# Reading a minibinder's interface with a metal-binding protein

The surface that this binder covered had two characters. One part was a stretch of loops offering polar side chains and exposed backbone for hydrogen bonds. The other was a largely nonpolar patch formed by a helix and the loops beside it. The target was a metal-binding protein, possibly a single domain of it.

Target sequence: MNLPNCKKPCKDCPFRKDSLKGWLGENRMIEILNQHSFVCHKNKKLQCAGFMIIKGNESSFVSLAKTLNVETKLTGHELIFENKNDCINHHKNK

Starting binder, 87 residues: SNEDIGQIKTARFFAMELKKDIARNKHAKGRKRVIVKKLKKLLKELERLLRKVDKVPEDDYVKIDKIVKQLIAVRNQILKLIKELQQ

Computed backbone of the complex, before any changes:
């Protein structure tokens, strides 16, 4: 089955540890991480892999895939912040 | 909104997967047969909402958000039944 999600974080993913420091700002990142779904900016047909990784079961797509026993085939977990606070702080500070 | 786009795409994927689950349980008996009938009804409602949202202009954020909330509500009812079916 073709899943509607990216398999790995794109190069310019805001949830990556190497994303531009201060990029989106504290408030915008808090707002994004309170969401339950997030699509790729470059391809809105696909769920964002970085969002799925940092949110885990809080992502609607991840939760649904788990309930239906569908593998998401995600890779690149090491590229993404381990927790929301680190990601928020990264976007807060330039 | 980005979240609404994501929720619509997620619901479309879910509808496709739910059809497969219903087909796999077409010979279910007793309690499971009742659950499958309820799932079929909810799938029709989910598909109706997906068709409805497809007709809304992309810049009509308020209307899209309202329909997405309805999609999520139907999806949650379906999830509850799927979990019961898996027991």
């Amino acid at each position: 089955m073709n899943l509607p999600n990216c398999k790995k974080p794109c190069k310019d993913c805001p949830f990556r540890k190497d994303s531009l420091k201060g990029w989106l700002g504290e408030n915008r990142m808090i707002e994004i991480l309170n969401q339950h779904s997030f699509v790729c900016h470059k391809n809105k047909k696909l769920q964002c892999a970085g969002f799925m990784i940092i949110k885990g079961n809080e992502s609607s797509f991840v939760s649904l895939a788990k309930t239906l026993n569908v593998e998401t085939k995600l890779t690149g977990h090491e590229l993404i912040f381990e927790n929301k606070n680190d990601c928020i702080n990264h976007h807060k500070n330039k | 909104s980005n979240e609404d786009i994501g929720q619509i795409k997620t619901a479309r994927f879910f509808a496709m997967e739910l059809k497969k689950d219903i087909a796999r349980n077409k010979h279910a008996k007793g309690r499971k047969r009742v659950i499958v009938k309820k799932l079929k009804k909810l799938l029709k409602e989910l598909e109706r909402l997906l068709r409805k949202v497809d007709k809304v202009p992309e810049d009509d954020y308020v209307k899209i958000d309202k329909i997405v909330k309805q999609l999520i509500a139907v999806r949650n009812q379906i999830l509850k039944l799927i979990k019961e079916l898996q027991q």

All structures and binding effects described here were predicted by computation, and none was measured.

The binder's first helix ran from the target loop around Q35 to V39 across to target F61, L64 and L68, while its third helix lay beside target L64 and T67. Each round altered the current lead, meaning the best design so far, and was judged against it.

## Round 1: F13Q

F13Q replaced a ring on the binder's first helix that had rested against target L3, P4, F61 and V70. The predictions made it a likely setback, and a large one. No reliable bound arrangement emerged, but a polar amide was presumably a poor substitute among those nonpolar residues.

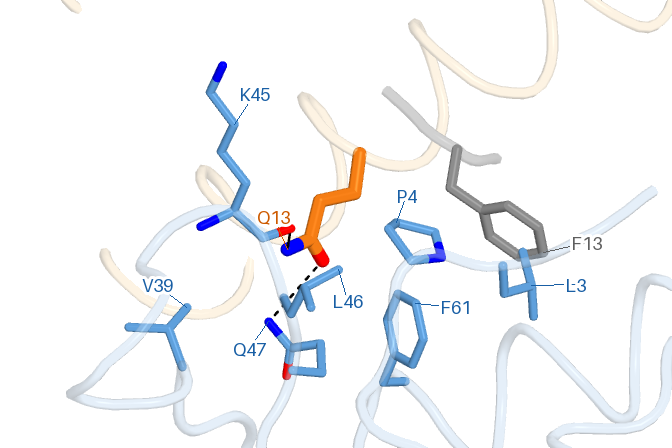
F13Q near target L3, P4 and F61, with the old side chain in gray, the new one in orange and target residues in blue. Each close-up shows one of several predicted models, with close polar atoms joined by dashes; the text follows the consensus of the predictions, so the two can differ.

## Round 2: R75P

R75P put proline into the binder's third helix, where arginine had leaned on target L64. The bottom line was poorer predicted binding. The variant could not be placed with confidence. Proline lacks the backbone hydrogen that a helix needs for its hydrogen bonds, so it may have distorted the binder itself.

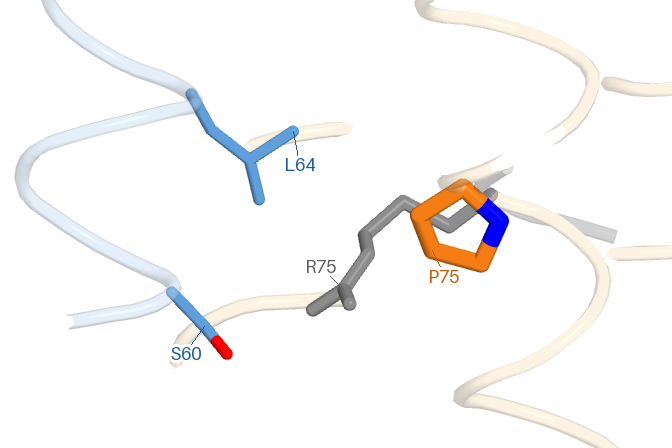
R75P beside target S60 and L64.

## Round 3: F13L

F13L put a smaller nonpolar side chain in place of the ring that met target L3, P4, F61 and V70. With it, the modelled association seemed to deteriorate sharply, leaving no dependable contacts to read. Taken with round 1, this suggested that the site needed the ring's size or flat shape as well as its oily character.

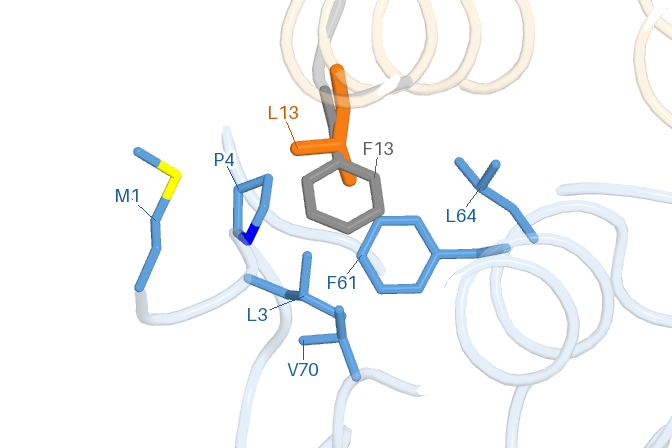
F13L among target L3, P4, F61 and V70.

## Round 4: R75Q

R75Q exchanged the arginine beside target L64 for a neutral residue that suits helices. The change was predicted to be a wash, and the starting design remained the current lead. Glutamine only grazed L64, while target L68 gained a contact with binder I82 and lost one with binder E17. The trouble in round 2 therefore probably came from introducing proline.

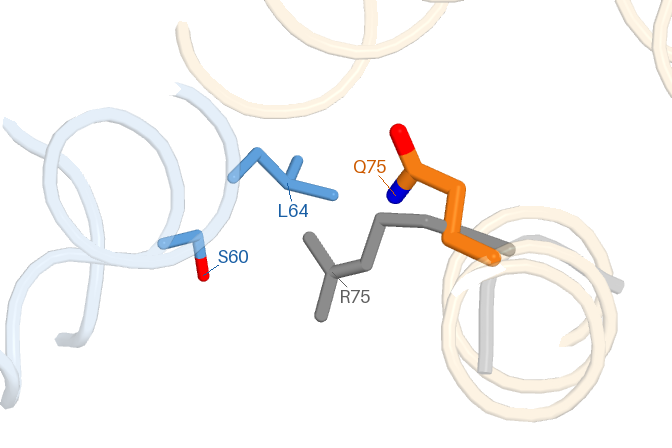
R75Q beside target S60 and L64.

## Round 5: Q7P, T10Y and F14G

Q7P, T10Y and F14G came together in the first helix. Binder Q7 had touched target S37 and hydrogen-bonded to S60. Binder T10 had bonded to target Q47 and touched F61 and L64, and binder F14 had covered target L64 and L68. The net result was far poorer predicted binding, with no trustworthy placement. Proline and glycine could have weakened the helix and tyrosine could have crowded the interface, but their effects could not be separated.

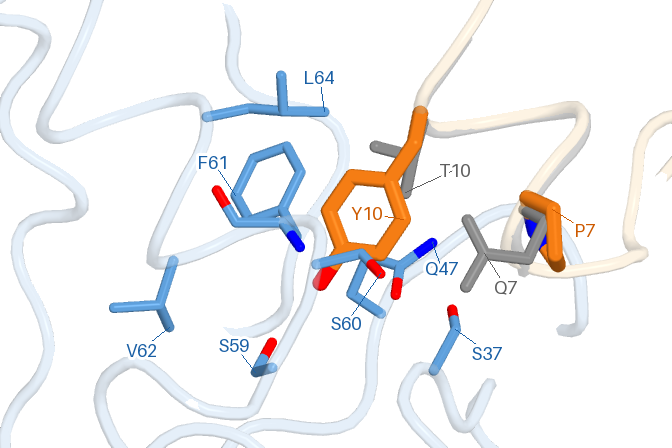
T10Y and Q7P overlaid on the earlier design's pose, near target S37, Q47, S60 and F61.

## Round 6: F14R

F14R substituted arginine for the ring lying over target L64 and L68. The computed association seemed to deteriorate greatly. New contacts were uncertain, but burying a charge against leucines, which cannot compensate for it, was a plausible cost.

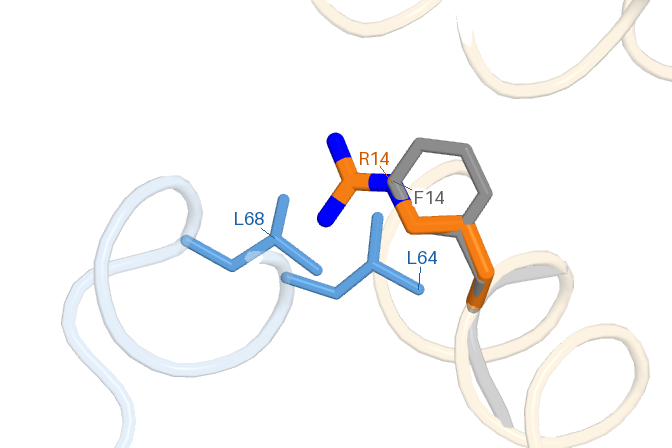
F14R overlaid on the earlier design's pose, with target L64 and L68.

## Round 7: N2V

N2V altered the start of the first helix, where asparagine had touched target F38 and V39 and hydrogen-bonded to the V39 backbone. By prediction, it was likely a major setback. The complex had no well-defined arrangement, perhaps because valine's side chain cannot make that hydrogen bond.

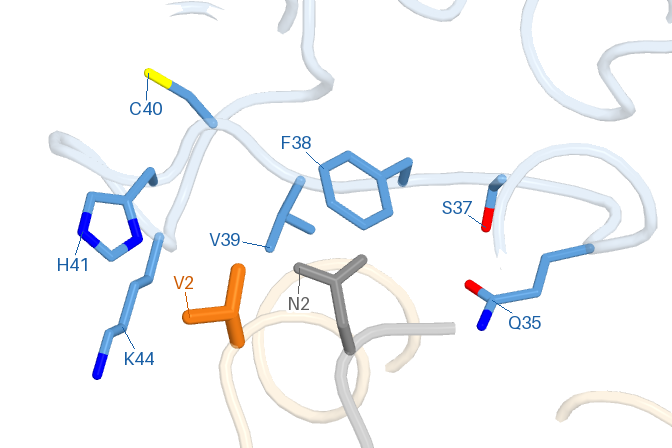
N2V by the target loop containing F38 and V39.

## Round 8: N2F

N2F placed a large ring where the same asparagine had met target F38 and V39. The bottom line was much poorer computed binding, with the binder's position unresolved. Since small and large nonpolar replacements both fared badly, the bond to the target backbone probably mattered more than bulk.

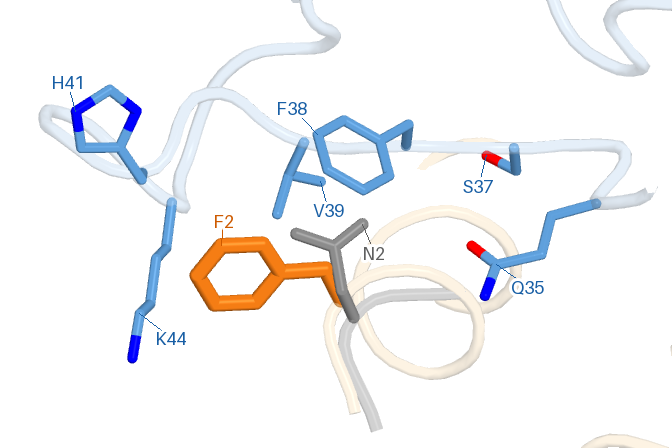
N2F near target F38, V39 and H41.

## Round 9: E3N

E3N shortened and neutralized a first-helix glutamate that had touched target Q35 and bonded to the backbone of target H36. The modelled association seemed to improve, and this variant became the current lead. Asparagine stayed against target Q35 and hydrogen-bonded both to it and to the target S37 backbone, while binder T10 gained contact with target S60. An amide can both donate and accept hydrogen bonds, which may have suited this loop better.

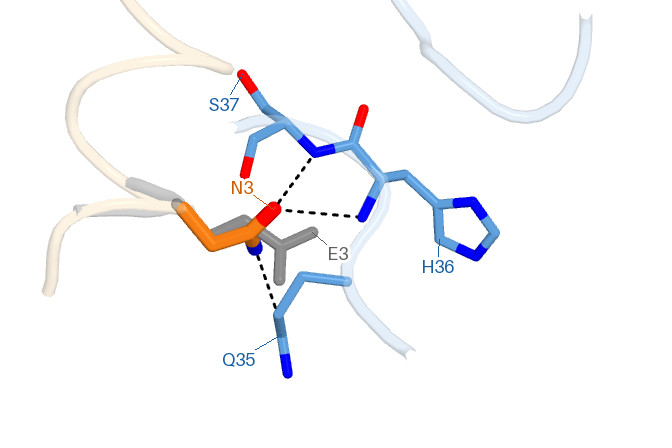
E3N alongside target Q35, H36 and S37.

## Round 10: T10N

T10N replaced the threonine that bonded to target Q47 and nestled against target S60, F61 and L64. It came out as a severe predicted setback, without a credible bound structure. Threonine's compact pairing of a hydroxyl and a methyl probably fitted this mixed site in a way asparagine could not.

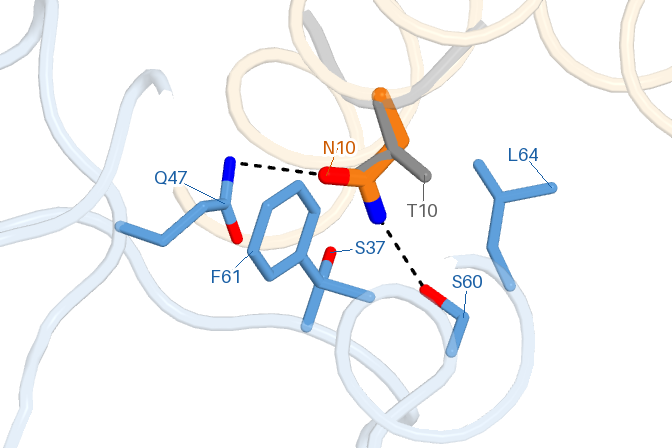
T10N among target Q47, S60, F61 and L64.

## Round 11: M16F

M16F swapped a flexible first-helix methionine, then in contact with target M1, for a rigid ring. On balance, predicted binding was about the same, and the change was not kept. The ring only brushed M1, and binder K83 lost contact with target T67, suggesting that neither contact contributed much.

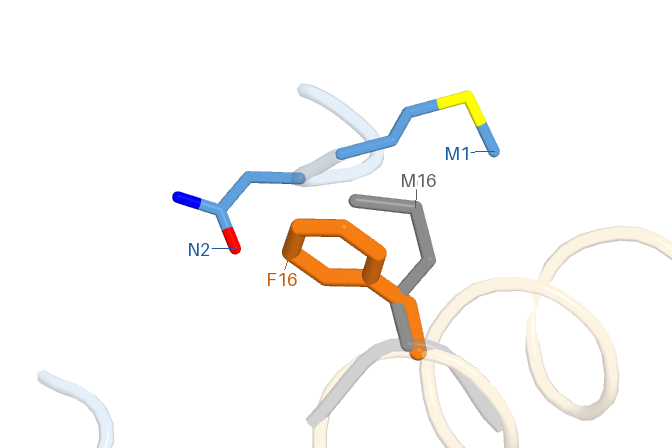
M16F near target M1 and N2.

## Round 12: L79Y

L79Y enlarged a third-helix leucine that sat against target L64 and T67. With it, the computed association seemed to weaken. Tyrosine touched and hydrogen-bonded to T67 but left L64. Binder N3 and G6 lost their bonds to target Q35 and S37 respectively, and binder K83 parted from T67. The bulky ring may have shifted the binder, costing more than its new bond supplied.

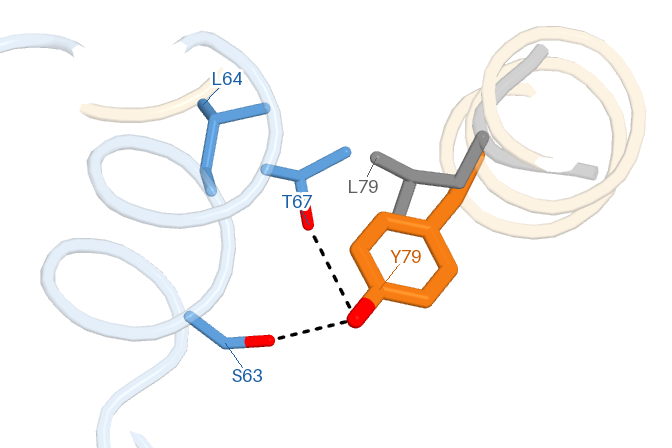
L79Y beside target S63, L64 and T67.

## Round 13: N3L, Q7N and I82H

This round combined N3L, Q7N and I82H. Binder N3 had bonded to target Q35 and S37, binder Q7 had engaged target S37 and S60, and binder I82, on the third helix, had skimmed target T67 and L68. The predictions marked the set as a likely heavy setback and gave no firm placement. Lost hydrogen bonds were a possible cause, though no single change could be blamed.

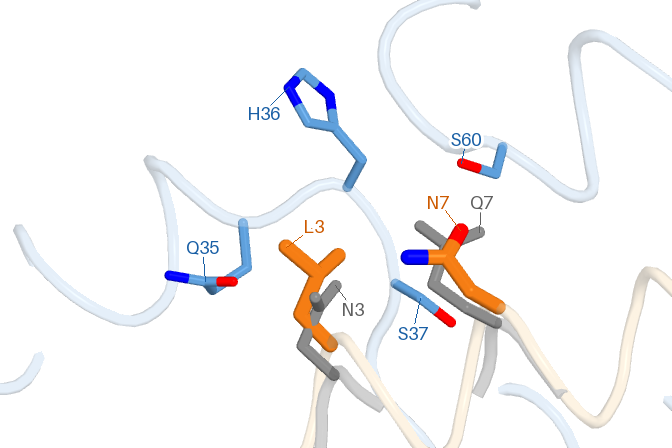
N3L and Q7N overlaid on the earlier design's pose, with target Q35, H36, S37 and S60.

## Round 14: K9I

K9I removed a first-helix lysine that had made only glancing contact with target K44 and Q47. The bottom line was improved predicted binding, and K9I joined E3N in the current lead. Isoleucine settled against target P4 and K45, although binder M16 lost touch with target M1. The gain plausibly came from adding nonpolar contact and removing a positive charge near the target's lysines.

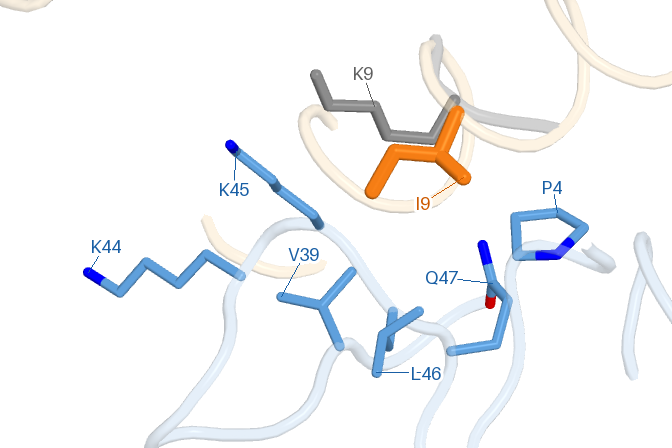
K9I near target P4, K44, K45 and Q47.

## Round 15: F14L

F14L reduced the side chain covering target L64 and L68. The modelled association seemed to strengthen, and the change was carried forward. Leucine kept only L64, but binder I82 took up L68, binder I5 met target K44, and binder R75 hydrogen-bonded to target S60. The bond from binder G6 to target S37 was lost. A smaller nonpolar residue may have let both helices seat more comfortably.

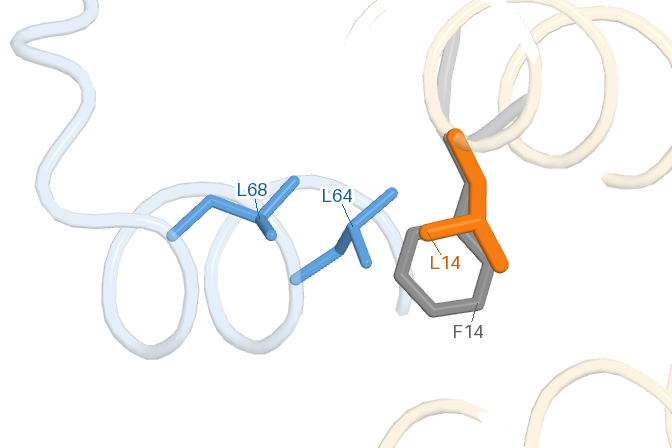
F14L with target L64 and L68.

## Round 16: L14W

L14W put tryptophan in place of the new leucine against target L64. It was predicted to be a large setback. Tryptophan reached both target L64 and L68, and binder G6 regained its bond to target S37, but binder I82 and K83 lost target L68 and T67 respectively. Its bulk probably held the third helix away.

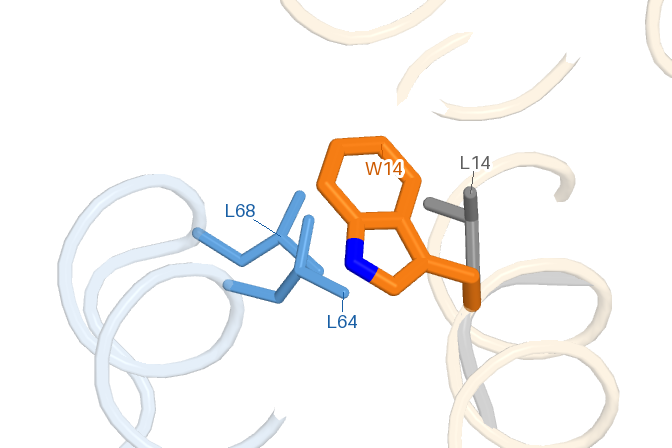
L14W with target L64 and L68.

## Round 17: T10I, F13Q and L14Q

T10I, F13Q and L14Q altered the threonine bonded to target Q47, the ring among target L3, P4, F61 and V70, and the leucine on target L64. The upshot was far poorer computed binding, with no reliable geometry. F13Q alone had been very damaging in round 1 and may have sufficed here, leaving the roles of the other two unknown.

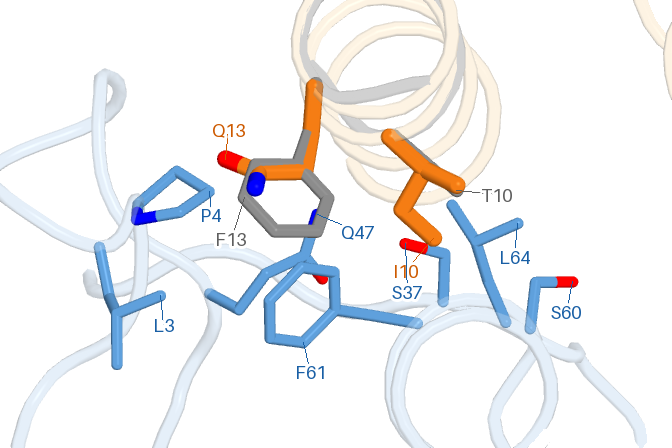
F13Q and T10I overlaid on the earlier design's pose, near target L3, P4, Q47 and F61.

## Round 18: E17M, D65E and L79V

E17M, D65E and L79V spanned the first and third helices. Binder E17 had touched target L68, binder D65 had no lasting target contact, and binder L79 had met target L64 and T67. The predicted association seemed to improve, and all three entered the current lead. Methionine reached target M1 as well as L68, and binder F13 also gained L68. Binder E65 had no steady partner on the target, and V79 only grazed the leucine's former neighbours. Methionine's nonpolar reach was a plausible contributor, but no variant isolated it.

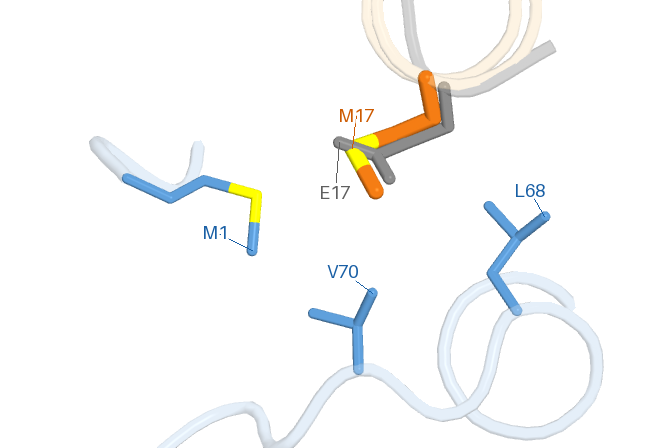
E17M near target M1, L68 and V70.

## Round 19: Q86S

Q86S shortened a glutamine at the end of the third helix that had hydrogen-bonded to the backbone of target T67. It was likely a wash in the predictions and was not kept. Serine made no persistent target contact, so that peripheral bond apparently added little.

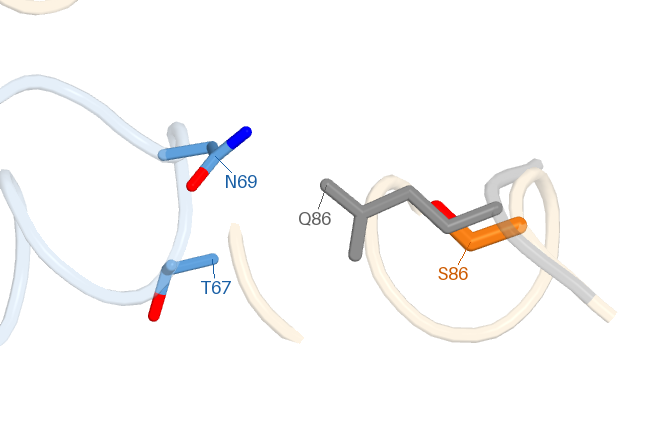
Q86S near target T67 and N69.

## The resulting design and the target's preferences

The best design was that of round 18, carrying E3N, K9I, F14L, E17M, D65E and L79V. Its predicted binding was far better than that of the start, and its interface was modelled with confidence.

Final binder sequence: SNNDIGQIITARFLAMMLKKDIARNKHAKGRKRVIVKKLKKLLKELERLLRKVDKVPEDDYVKIEKIVKQLIAVRNQIVKLIKELQQ

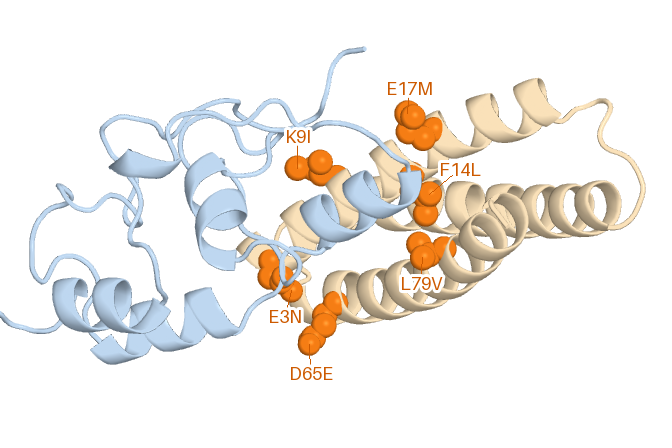
The whole final complex, with the target in pale blue, the binder in pale orange and the side chains that differ from the start as orange spheres.

The predictions favored an interface carried by the binder's first helix, polar at its start and nonpolar farther along. Asparagines at binder positions 2 and 3 bonded to the target's loop backbone. Binder Q7, never changed alone, bonded to target S37 and S60, and threonine at position 10 linked target Q47 with L64. For the nonpolar surface, the predictions favored isoleucine at binder position 9, phenylalanine at 13 and the moderately sized leucine at 14, with less certain support for methionine at 17.

The third helix appeared more forgiving, accepting glutamine at 75 and serine at 86, though proline at 75 and tyrosine at 79 were disfavored. Above all, the predictions argued against nonpolar replacements at binder position 2, asparagine at 10, loss of the ring at 13, and a positive charge or an oversized ring at 14.